Residue replacements in a nanobody directed at a DUF6884 domain-containing protein

The target was a DUF6884 domain-containing protein from Flavobacteriales, with the sequence: MLAYCTYCSAKKTHSEELLPAIDLYKSERITAVFNLAKTECRRFLILSGKLGVIEPYQKIDYYDHLLKPSEVDGHAELVASQLKEKKISQLVFFMNSITHDKNIKPYADCIIKAAAKSQISIEFRDAPFSD

The starting nanobody, numbered sequentially rather than by an antibody scheme, was: QVQLQESGGGLVQAGGSLRLSCAASGRTFDLYSMGWFRQAPGKEREFVATILLRYGVAYYTDSVKGRFTISRDNAKNTVYLQMNSLKPDDTAVYYCAADVEKVGLRLGEEDYDYWGQGTQVTVSS

Here is the predicted structure of the unmutated complex.
């Protein structure tokens, strides 16, 4: 199964209640990729620095965590397990160059490592917006 | 048609550093990834590192992680392999490779269309 995927955002809606992930993250990029996935009838996943890959309507708590380089190996193991459980065999990961935002690097490193561990095909495409 | 030219190999003492360069020429517009493989005497060629040229995203084999860094200069169509904390086990011919397909993470030598001639790296103890 093919999924479109992009990384989470630092800007989030603060709420005491659980929110669907797509409502928690305040990002034109995430919204645009989600809408593209719907138009093309593809699964959509968000790479969270805390929760691994999550579904857009999955209800999650507010959190404030930027994935650190030291966490990438463990996080990639989590993501690889989640991708296998979700029966994902192909990913399209939407991102912008890390030259413009180095905070993207751990997320990109994570998704590449997870895909390699799971023997999942991965392709990279330009994100429609930057945060 | 793409041509790749490696440089920067040589003899270095254990614990030392070297920087390899690979310059691409020809029809480079469609290059998706460039990377490094190495072949020690009597062994099969093995993957070392790759970088996605547009995004700057890199992946490394476990034995070089934290010691080697792959980087790119897109204006010069060149990638570099900075090799630190070198060990005698790093002794090999290092080959630059390039690929145009946008699908898959290319970790196998069969995934790469273009190859350089190789540059020798020798790490003495």
């Amino acid at each position: 199964m093919l999924a479109y995927c992009t990384y989470c955002s630092a800007k989030k809606t603060h709420s005491e209640e659980l929110l669907p992930a797509i409502d928690l993250y305040k990002s034109e990029r995430i919204t645009a990729v989600f809408n593209l996935a719907k138009t093309e009838c593809r699964r959509f996943l968000i790479l969270s620095g805390k929760l691994g890959v999550i579904e857009p309507y999955q209800k999650i708590d507010y959190y404030d965590h930027l994935l650190k380089p030291s966490e990438v190996d463990g996080h990639a193991e989590l993501v690889a397990s989640q991708l296998k459980e979700k029966k994902i065999s192909q990913l399209v990961f939407f991102m912008n160059s890390i030259t413009h935002d180095k905070n993207i690097k751990p997320y990109a490193d994570c998704i590449i490592k997870a895909a390699a561990k799971s023997q999942i095909s991965i392709e990279f495409r330009d994100a429609p917006f930057s945060d | 048609q793409v041509q790749l030219q490696e440089s920067g190999g040589g003899l270095v003492q254990a614990g030392g550093s070297l920087r390899l360069s690979c310059a691409a020429s020809g029809r480079t517009f469609d290059l998706y990834s460039m990377g490094w493989f190495r072949q020690a005497p009597g062994k099969e060629r093995e993957f070392v590192a790759t970088i996605l040229l547009r995004y700057g995203v890199a992946y490394y084999t476990d034995s070089v992680k934290g010691r080697f860094t792959i980087s790119r200069d897109n204006a010069k169509n060149t990638v570099y392999l900075q090799m630190n904390s070198l060990k005698p086990d790093d002794t090999a011919v290092y080959y630059c490779a390039a690929d145009v397909e946008k699908v898959g993470l290319r970790l196998g030598e069969e995934d790469y269309d273009y190859w350089g001639q190789g540059t020798q790296v020798t790490v003495s103890s």

Every structure and binding outcome described here was predicted by computation, and none was measured.

In the presence of L52I/V103I, in the binder's CDR2 and CDR3 respectively, predicted binding appeared enhanced over the starting design. I52 rested against target F124 as the leucine had. V103 had only grazed target residues S121 to E123, whereas I103 formed a main-chain hydrogen bond with F124. Nearby, the backbone bond to target I122 passed from binder G104 to L105, while binder Y55 lost its bond to target I98. A better fit of CDR3 along the target strand may have been responsible, although neither replacement could be credited alone. This mutant became the current lead.

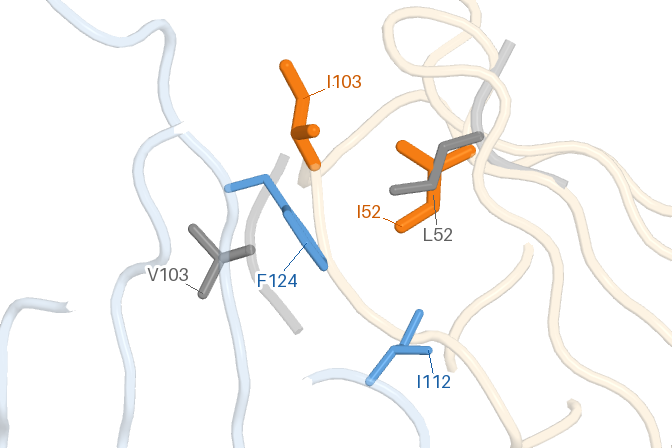
L52I/V103I near target I112 and F124, with the old binder laid onto the new pose, old side chains in gray, new ones in orange and target residues in blue. Only one of the repeated predictions is pictured each time, with dashes for its possible hydrogen bonds; a bond that most other predictions lack is treated as absent in the text.

The next mutant carried D99V in CDR3 and was predicted to be a far looser binder than the current lead. Neither aspartate nor valine made steady contact with the target, yet binder I103 lost its backbone bond to target F124, and binder L105 withdrew from target A116. The effect was presumably indirect, through the shape of the loop. The replacement was not kept.

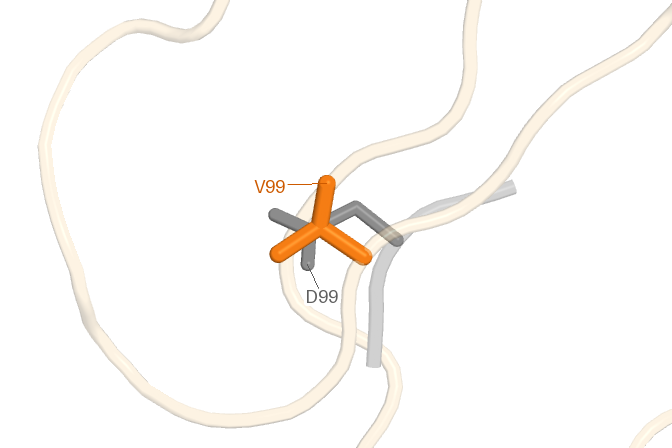
D99V, with no target residue close enough to be drawn.

The Y55M/G104N replacements, in CDR2 and CDR3, compromised predicted affinity. Y55 had lain against target M95 and F124 and hydrogen-bonded to both the side chain and backbone of D126. Methionine covered the same patch and more, and gained a main-chain bond to target I98, but the bonds to D126 disappeared. N104 hydrogen-bonded to target S121, while neighbouring I103 lost its bond to target F124. The new contacts seemingly did not make up for those lost, and the current lead was retained.

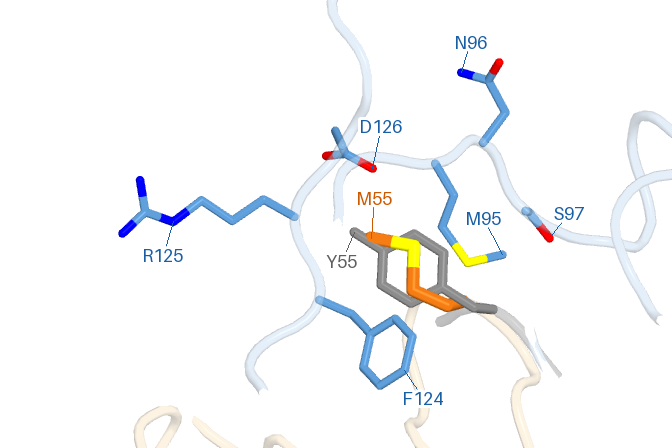
Y55M among target M95, N96, S97, F124, R125 and D126.

I52T/L107F, again pairing CDR2 with CDR3, sharply lowered modelled binding. In the current lead, I52 had packed against target F124 and L107 had only brushed target A116. The mutant could not be placed reliably on the target, so no new contacts could be assigned. A small polar threonine may have suited the phenyl ring poorly, or the added bulk at position 107 may have disturbed CDR3. Both replacements were discarded.

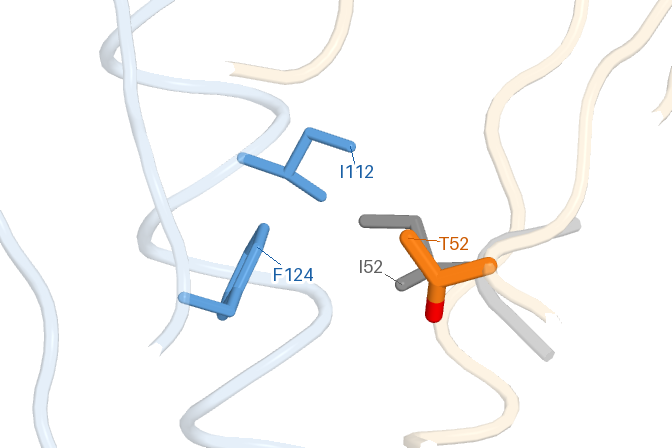
I52T beside target I112 and F124.

Relative to the current lead, G104Y/L105M in CDR3 weakened the predicted association. L105 had nestled among target I112, A116 and I122 and formed a backbone bond with I122, whereas methionine only skimmed the surface. Y104 reached target S121, but binder I103 again lost its bond to target F124. Both larger residues tried at position 104 thus coincided with loss of this bond, suggesting that glycine helped the loop lie along the strand, although neither was tested alone. The mutant was set aside.

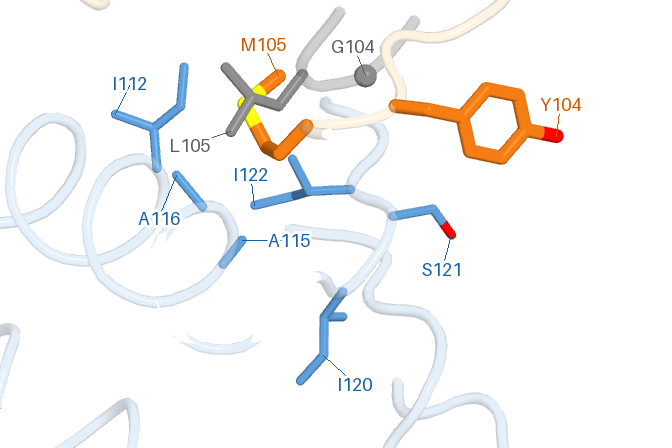
G104Y/L105M near target I112, A116, S121 and I122, with the old binder laid onto the new pose.

Given M34I/I103N, in CDR1 and CDR3, binding was expected to improve. Position 34 had no persistent target contact before or after. N103 preserved the main-chain bond to target F124 and also bonded to that residue's backbone through its side chain, a role well suited to an amide beside an exposed strand. In CDR2, Y55 gained contact with target N96 and recovered its bond to I98, while in CDR3 L105 lost contact with target A116. The asparagine offered the more visible explanation, but an internal effect of I34 could not be excluded. Both were carried forward in the current lead.

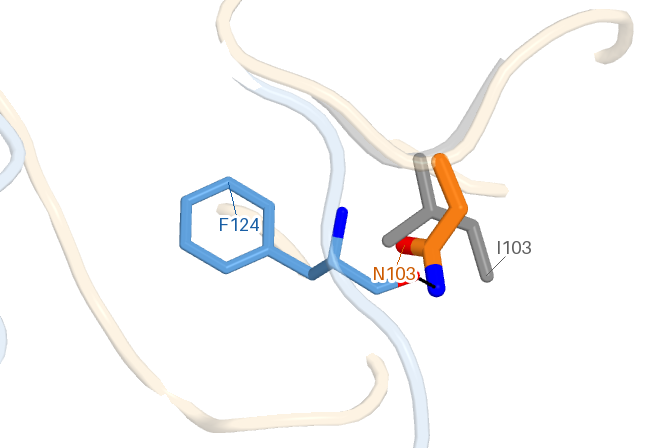
I103N beside target F124.

In the presence of R54N in CDR2, computed binding appeared diminished. Arginine had lain against target D126 and formed a salt bridge with it, whereas the shorter, neutral asparagine made only glancing contact with target S97. A salt bridge between binder K102 and target E123 was also lost, as was some packing by binder Y55 and Y59. This single replacement suggested that a long, positive side chain suited the acidic D126, and R54 was retained.

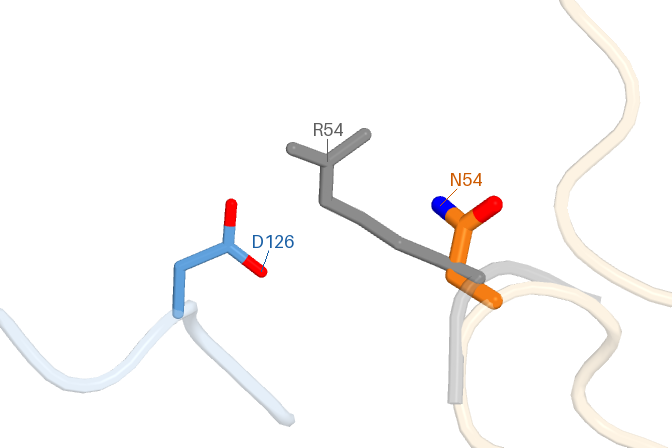
R54N beside target D126.

The A58T mutant, altered in CDR2, was predicted to be a tighter binder than the current lead. Alanine had lightly touched target D109, and threonine remained at the margin of the same helix, near K105, D109 and I112. Elsewhere, binder V57 exchanged contact with target A108 for F124, and binder L105 returned to target A116, while binder R54 packed less closely and K102 lost its salt bridge. The branched side chain may have adjusted how its neighbours sat, but its own contacts did not explain the gain. The mutant became the current lead.

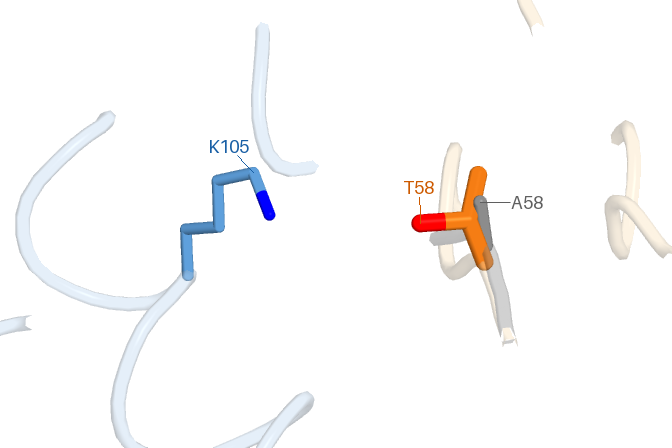
A58T beside target K105.

The CDR3 replacement D99V, made again on this background, boosted predicted affinity. As before, neither residue contacted the target steadily, and this time no contact changed elsewhere to account for the result. The same replacement had been strongly unfavourable before M34I, I103N and A58T were present, so its effect probably depended on the surrounding binder structure. V99 was incorporated into the current lead.

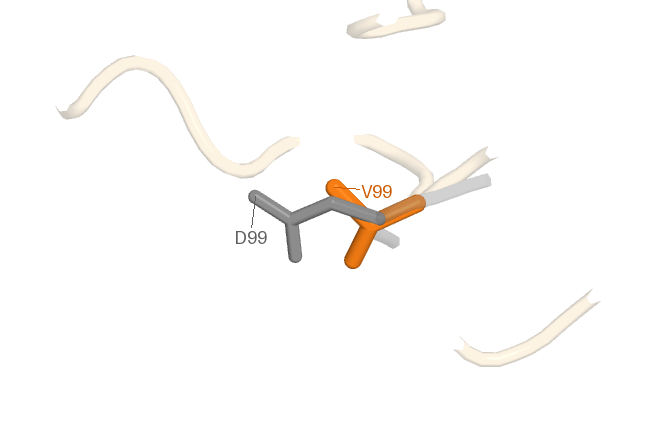
D99V, with no target residue near enough to be shown.

I52K/R106D, in CDR2 and CDR3, greatly lowered predicted binding. I52 had contacted target F124, and R106 had formed a salt bridge with target E123, but no dependable binding arrangement emerged for the mutant. In the former arrangement, lysine would have brought a charge to a hydrophobic ring, and aspartate would have faced another acid. Either could have been damaging, and neither was kept.

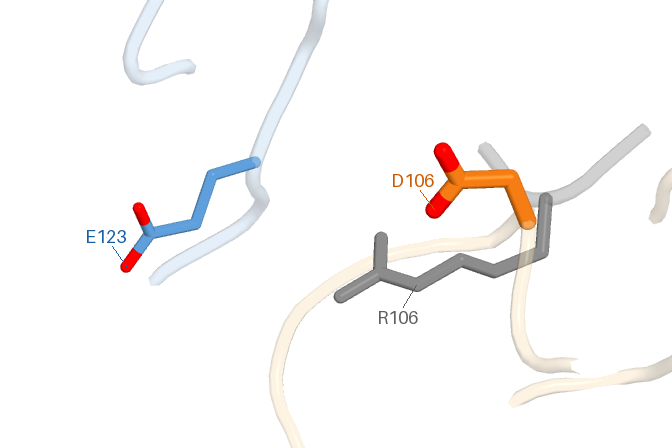
R106D beside target E123.

Relative to the current lead, Y55V/R106A, in CDR2 and CDR3, severely weakened the modelled association. Y55 had spanned target M95, N96, F124, R125 and D126, with hydrogen bonds to I98 and D126. The mutant adopted a different pose, in which V55 met target A116 instead, and A106 offered nothing in place of the salt bridge to target E123. Shortening both side chains apparently removed anchors that had set the binder's orientation. The current lead was unchanged.

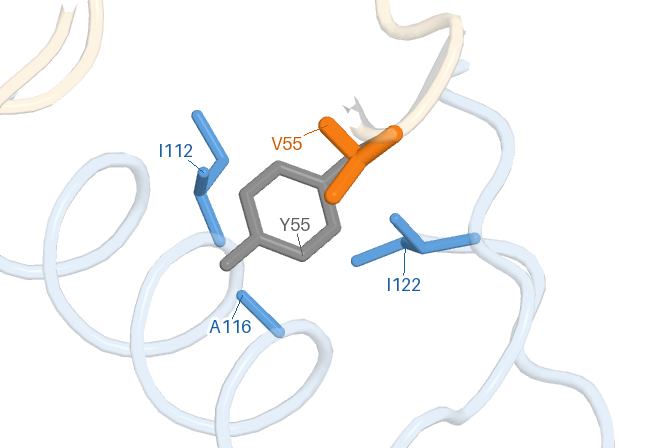
Y55V with target I112, A116 and I122, the old binder being laid onto the new pose.

Given R54K/R106Q, in the same two loops, binding was expected to be much diminished. Lysine preserved the salt bridge with target D126. Glutamine gave up the bridge to target E123 for a hydrogen bond to the backbone of I122, and the framework residue K65 lost its bridge to target D73. Additional packing of binder L105 against target I122 and F124 did not compensate. Loss of the charge at position 106 seemed the likelier cause, although a cost from K54 remained possible. The mutant was rejected.

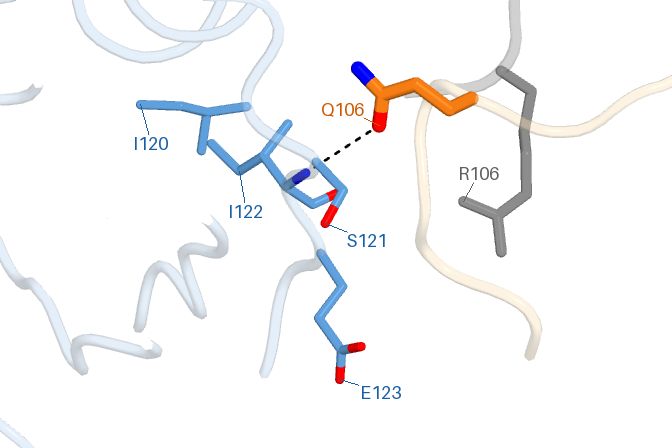
R106Q alongside target I120, S121, I122 and E123.

In the presence of Y55A/V57P, both in CDR2, predicted binding appeared greatly diminished. Alanine maintained none of the tyrosine's contacts. V57 had touched target M95, I112 and F124, of which proline reached only F124. The pose shifted, and binder K65 parted from target D73. The missing aromatic ring and the backbone restriction imposed by proline may both have contributed, and the pair was not carried forward.

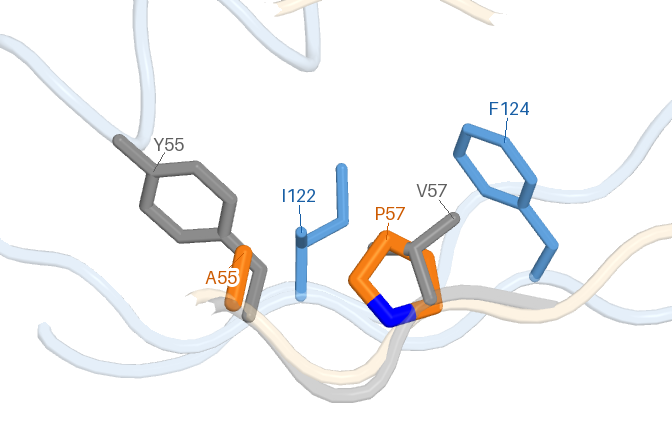
Y55A/V57P near target I122 and F124, with the old binder laid onto the new pose.

The single CDR2 mutant Y55S was computed to be a far looser binder than the current lead. Serine made no lasting contact with the target, and the binder took up a different pose. This isolated the importance of position 55 and showed that a hydroxyl alone was insufficient. Valine, alanine and serine had all accompanied a displaced binder, whereas methionine had stayed on the original patch, so the site appeared to need a large side chain. Y55 was retained.

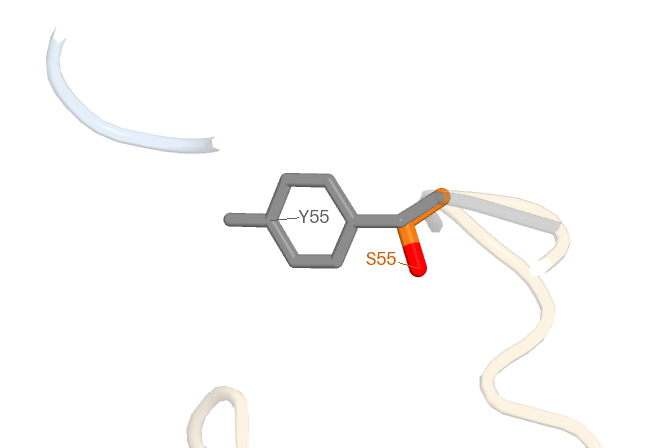
Y55S, with the old binder laid onto the new pose and no target residue close enough to be drawn.

The L105I/R106E replacements in CDR3 heavily compromised predicted affinity. Isoleucine still found hydrophobic partners in target I112, I122 and F124, but lacked the leucine's contact with A116 and its backbone bond to I122. Glutamate lost the salt bridge to target E123 and found no other partner, and binder Y59 left target K113 and A116. Every mutant lacking R106 had fared much worse, consistent with a need for positive charge opposite E123, although each had carried a second replacement. The current lead was kept.

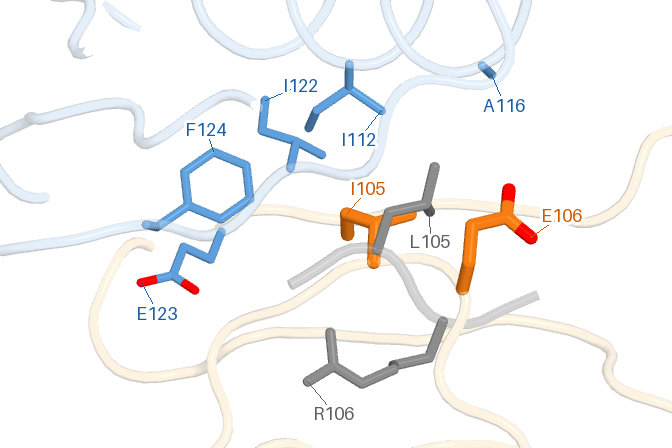
L105I/R106E among target I112, A116, I122, E123 and F124.

N103V, which restored the starting residue at this CDR3 position, markedly lowered modelled binding. Valine kept the main-chain bond to target F124, and the only contact lost was between binder Y55 and target N96. The side-chain bond first seen for N103 was no longer evident in the current lead, so the contacts did not explain so large a decline. Asparagine may have favoured a loop conformation less accessible to the branched valine and isoleucine. N103 was retained.

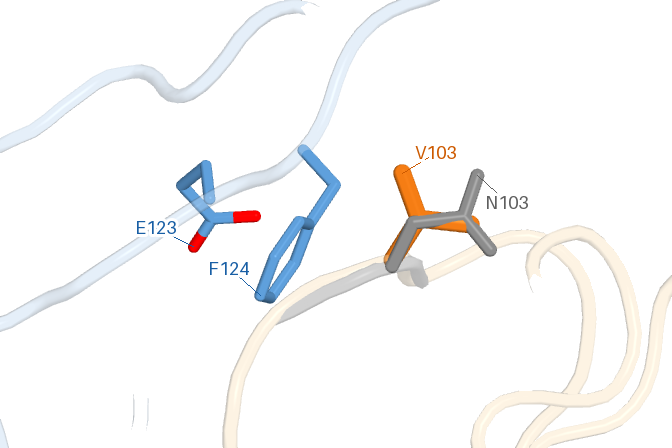
N103V beside target E123 and F124.

The best design overall carried M34I/L52I/A58T/D99V/V103N. It was predicted to bind far better than the starting nanobody, and its interface was modelled with confidence.

Its sequence was: QVQLQESGGGLVQAGGSLRLSCAASGRTFDLYSIGWFRQAPGKEREFVATIILRYGVTYYTDSVKGRFTISRDNAKNTVYLQMNSLKPDDTAVYYCAAVVEKNGLRLGEEDYDYWGQGTQVTVSS

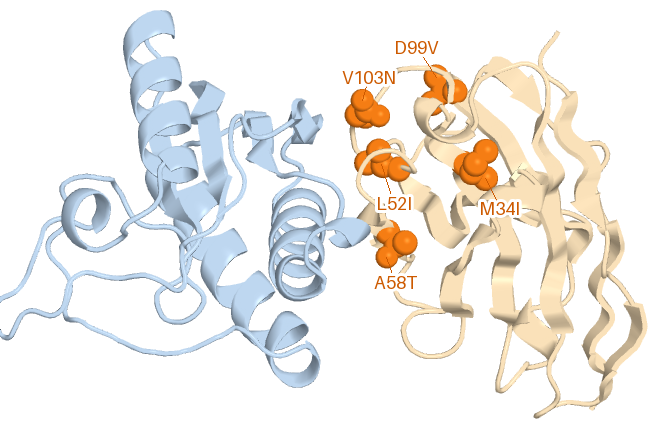
The whole final complex, with the target in pale blue, the binder in pale orange and the side chains that differ from the start as orange spheres.

Taken together, the predictions favoured a binder that covered the target's hydrophobic surface at M95, I112, A116 and F124 and hydrogen-bonded along its strand from I122 to D126. In CDR2, this called above all for tyrosine at position 55, combining bulk with hydrogen bonding, supported by aliphatic I52 and V57 against target F124 and by Y59 on the target helix. In CDR3, the preferred residues were asparagine at 103, glycine at 104 and leucine at 105, whose backbones bonded to the strand. Positive side chains at binder positions 54, 106 and 65 matched target D126, E123 and D73, respectively. Binder T58 and V99 helped with little or no direct contact, the latter only on the later background.

The predictions disfavoured small residues at binder position 55, a short neutral residue at 54 and a return to valine at 103. On the weaker evidence of paired replacements, they also disfavoured polar or charged residues at 52, proline at 57, larger residues at 104, substitutes for leucine at 105, and neutral or acidic residues at 106.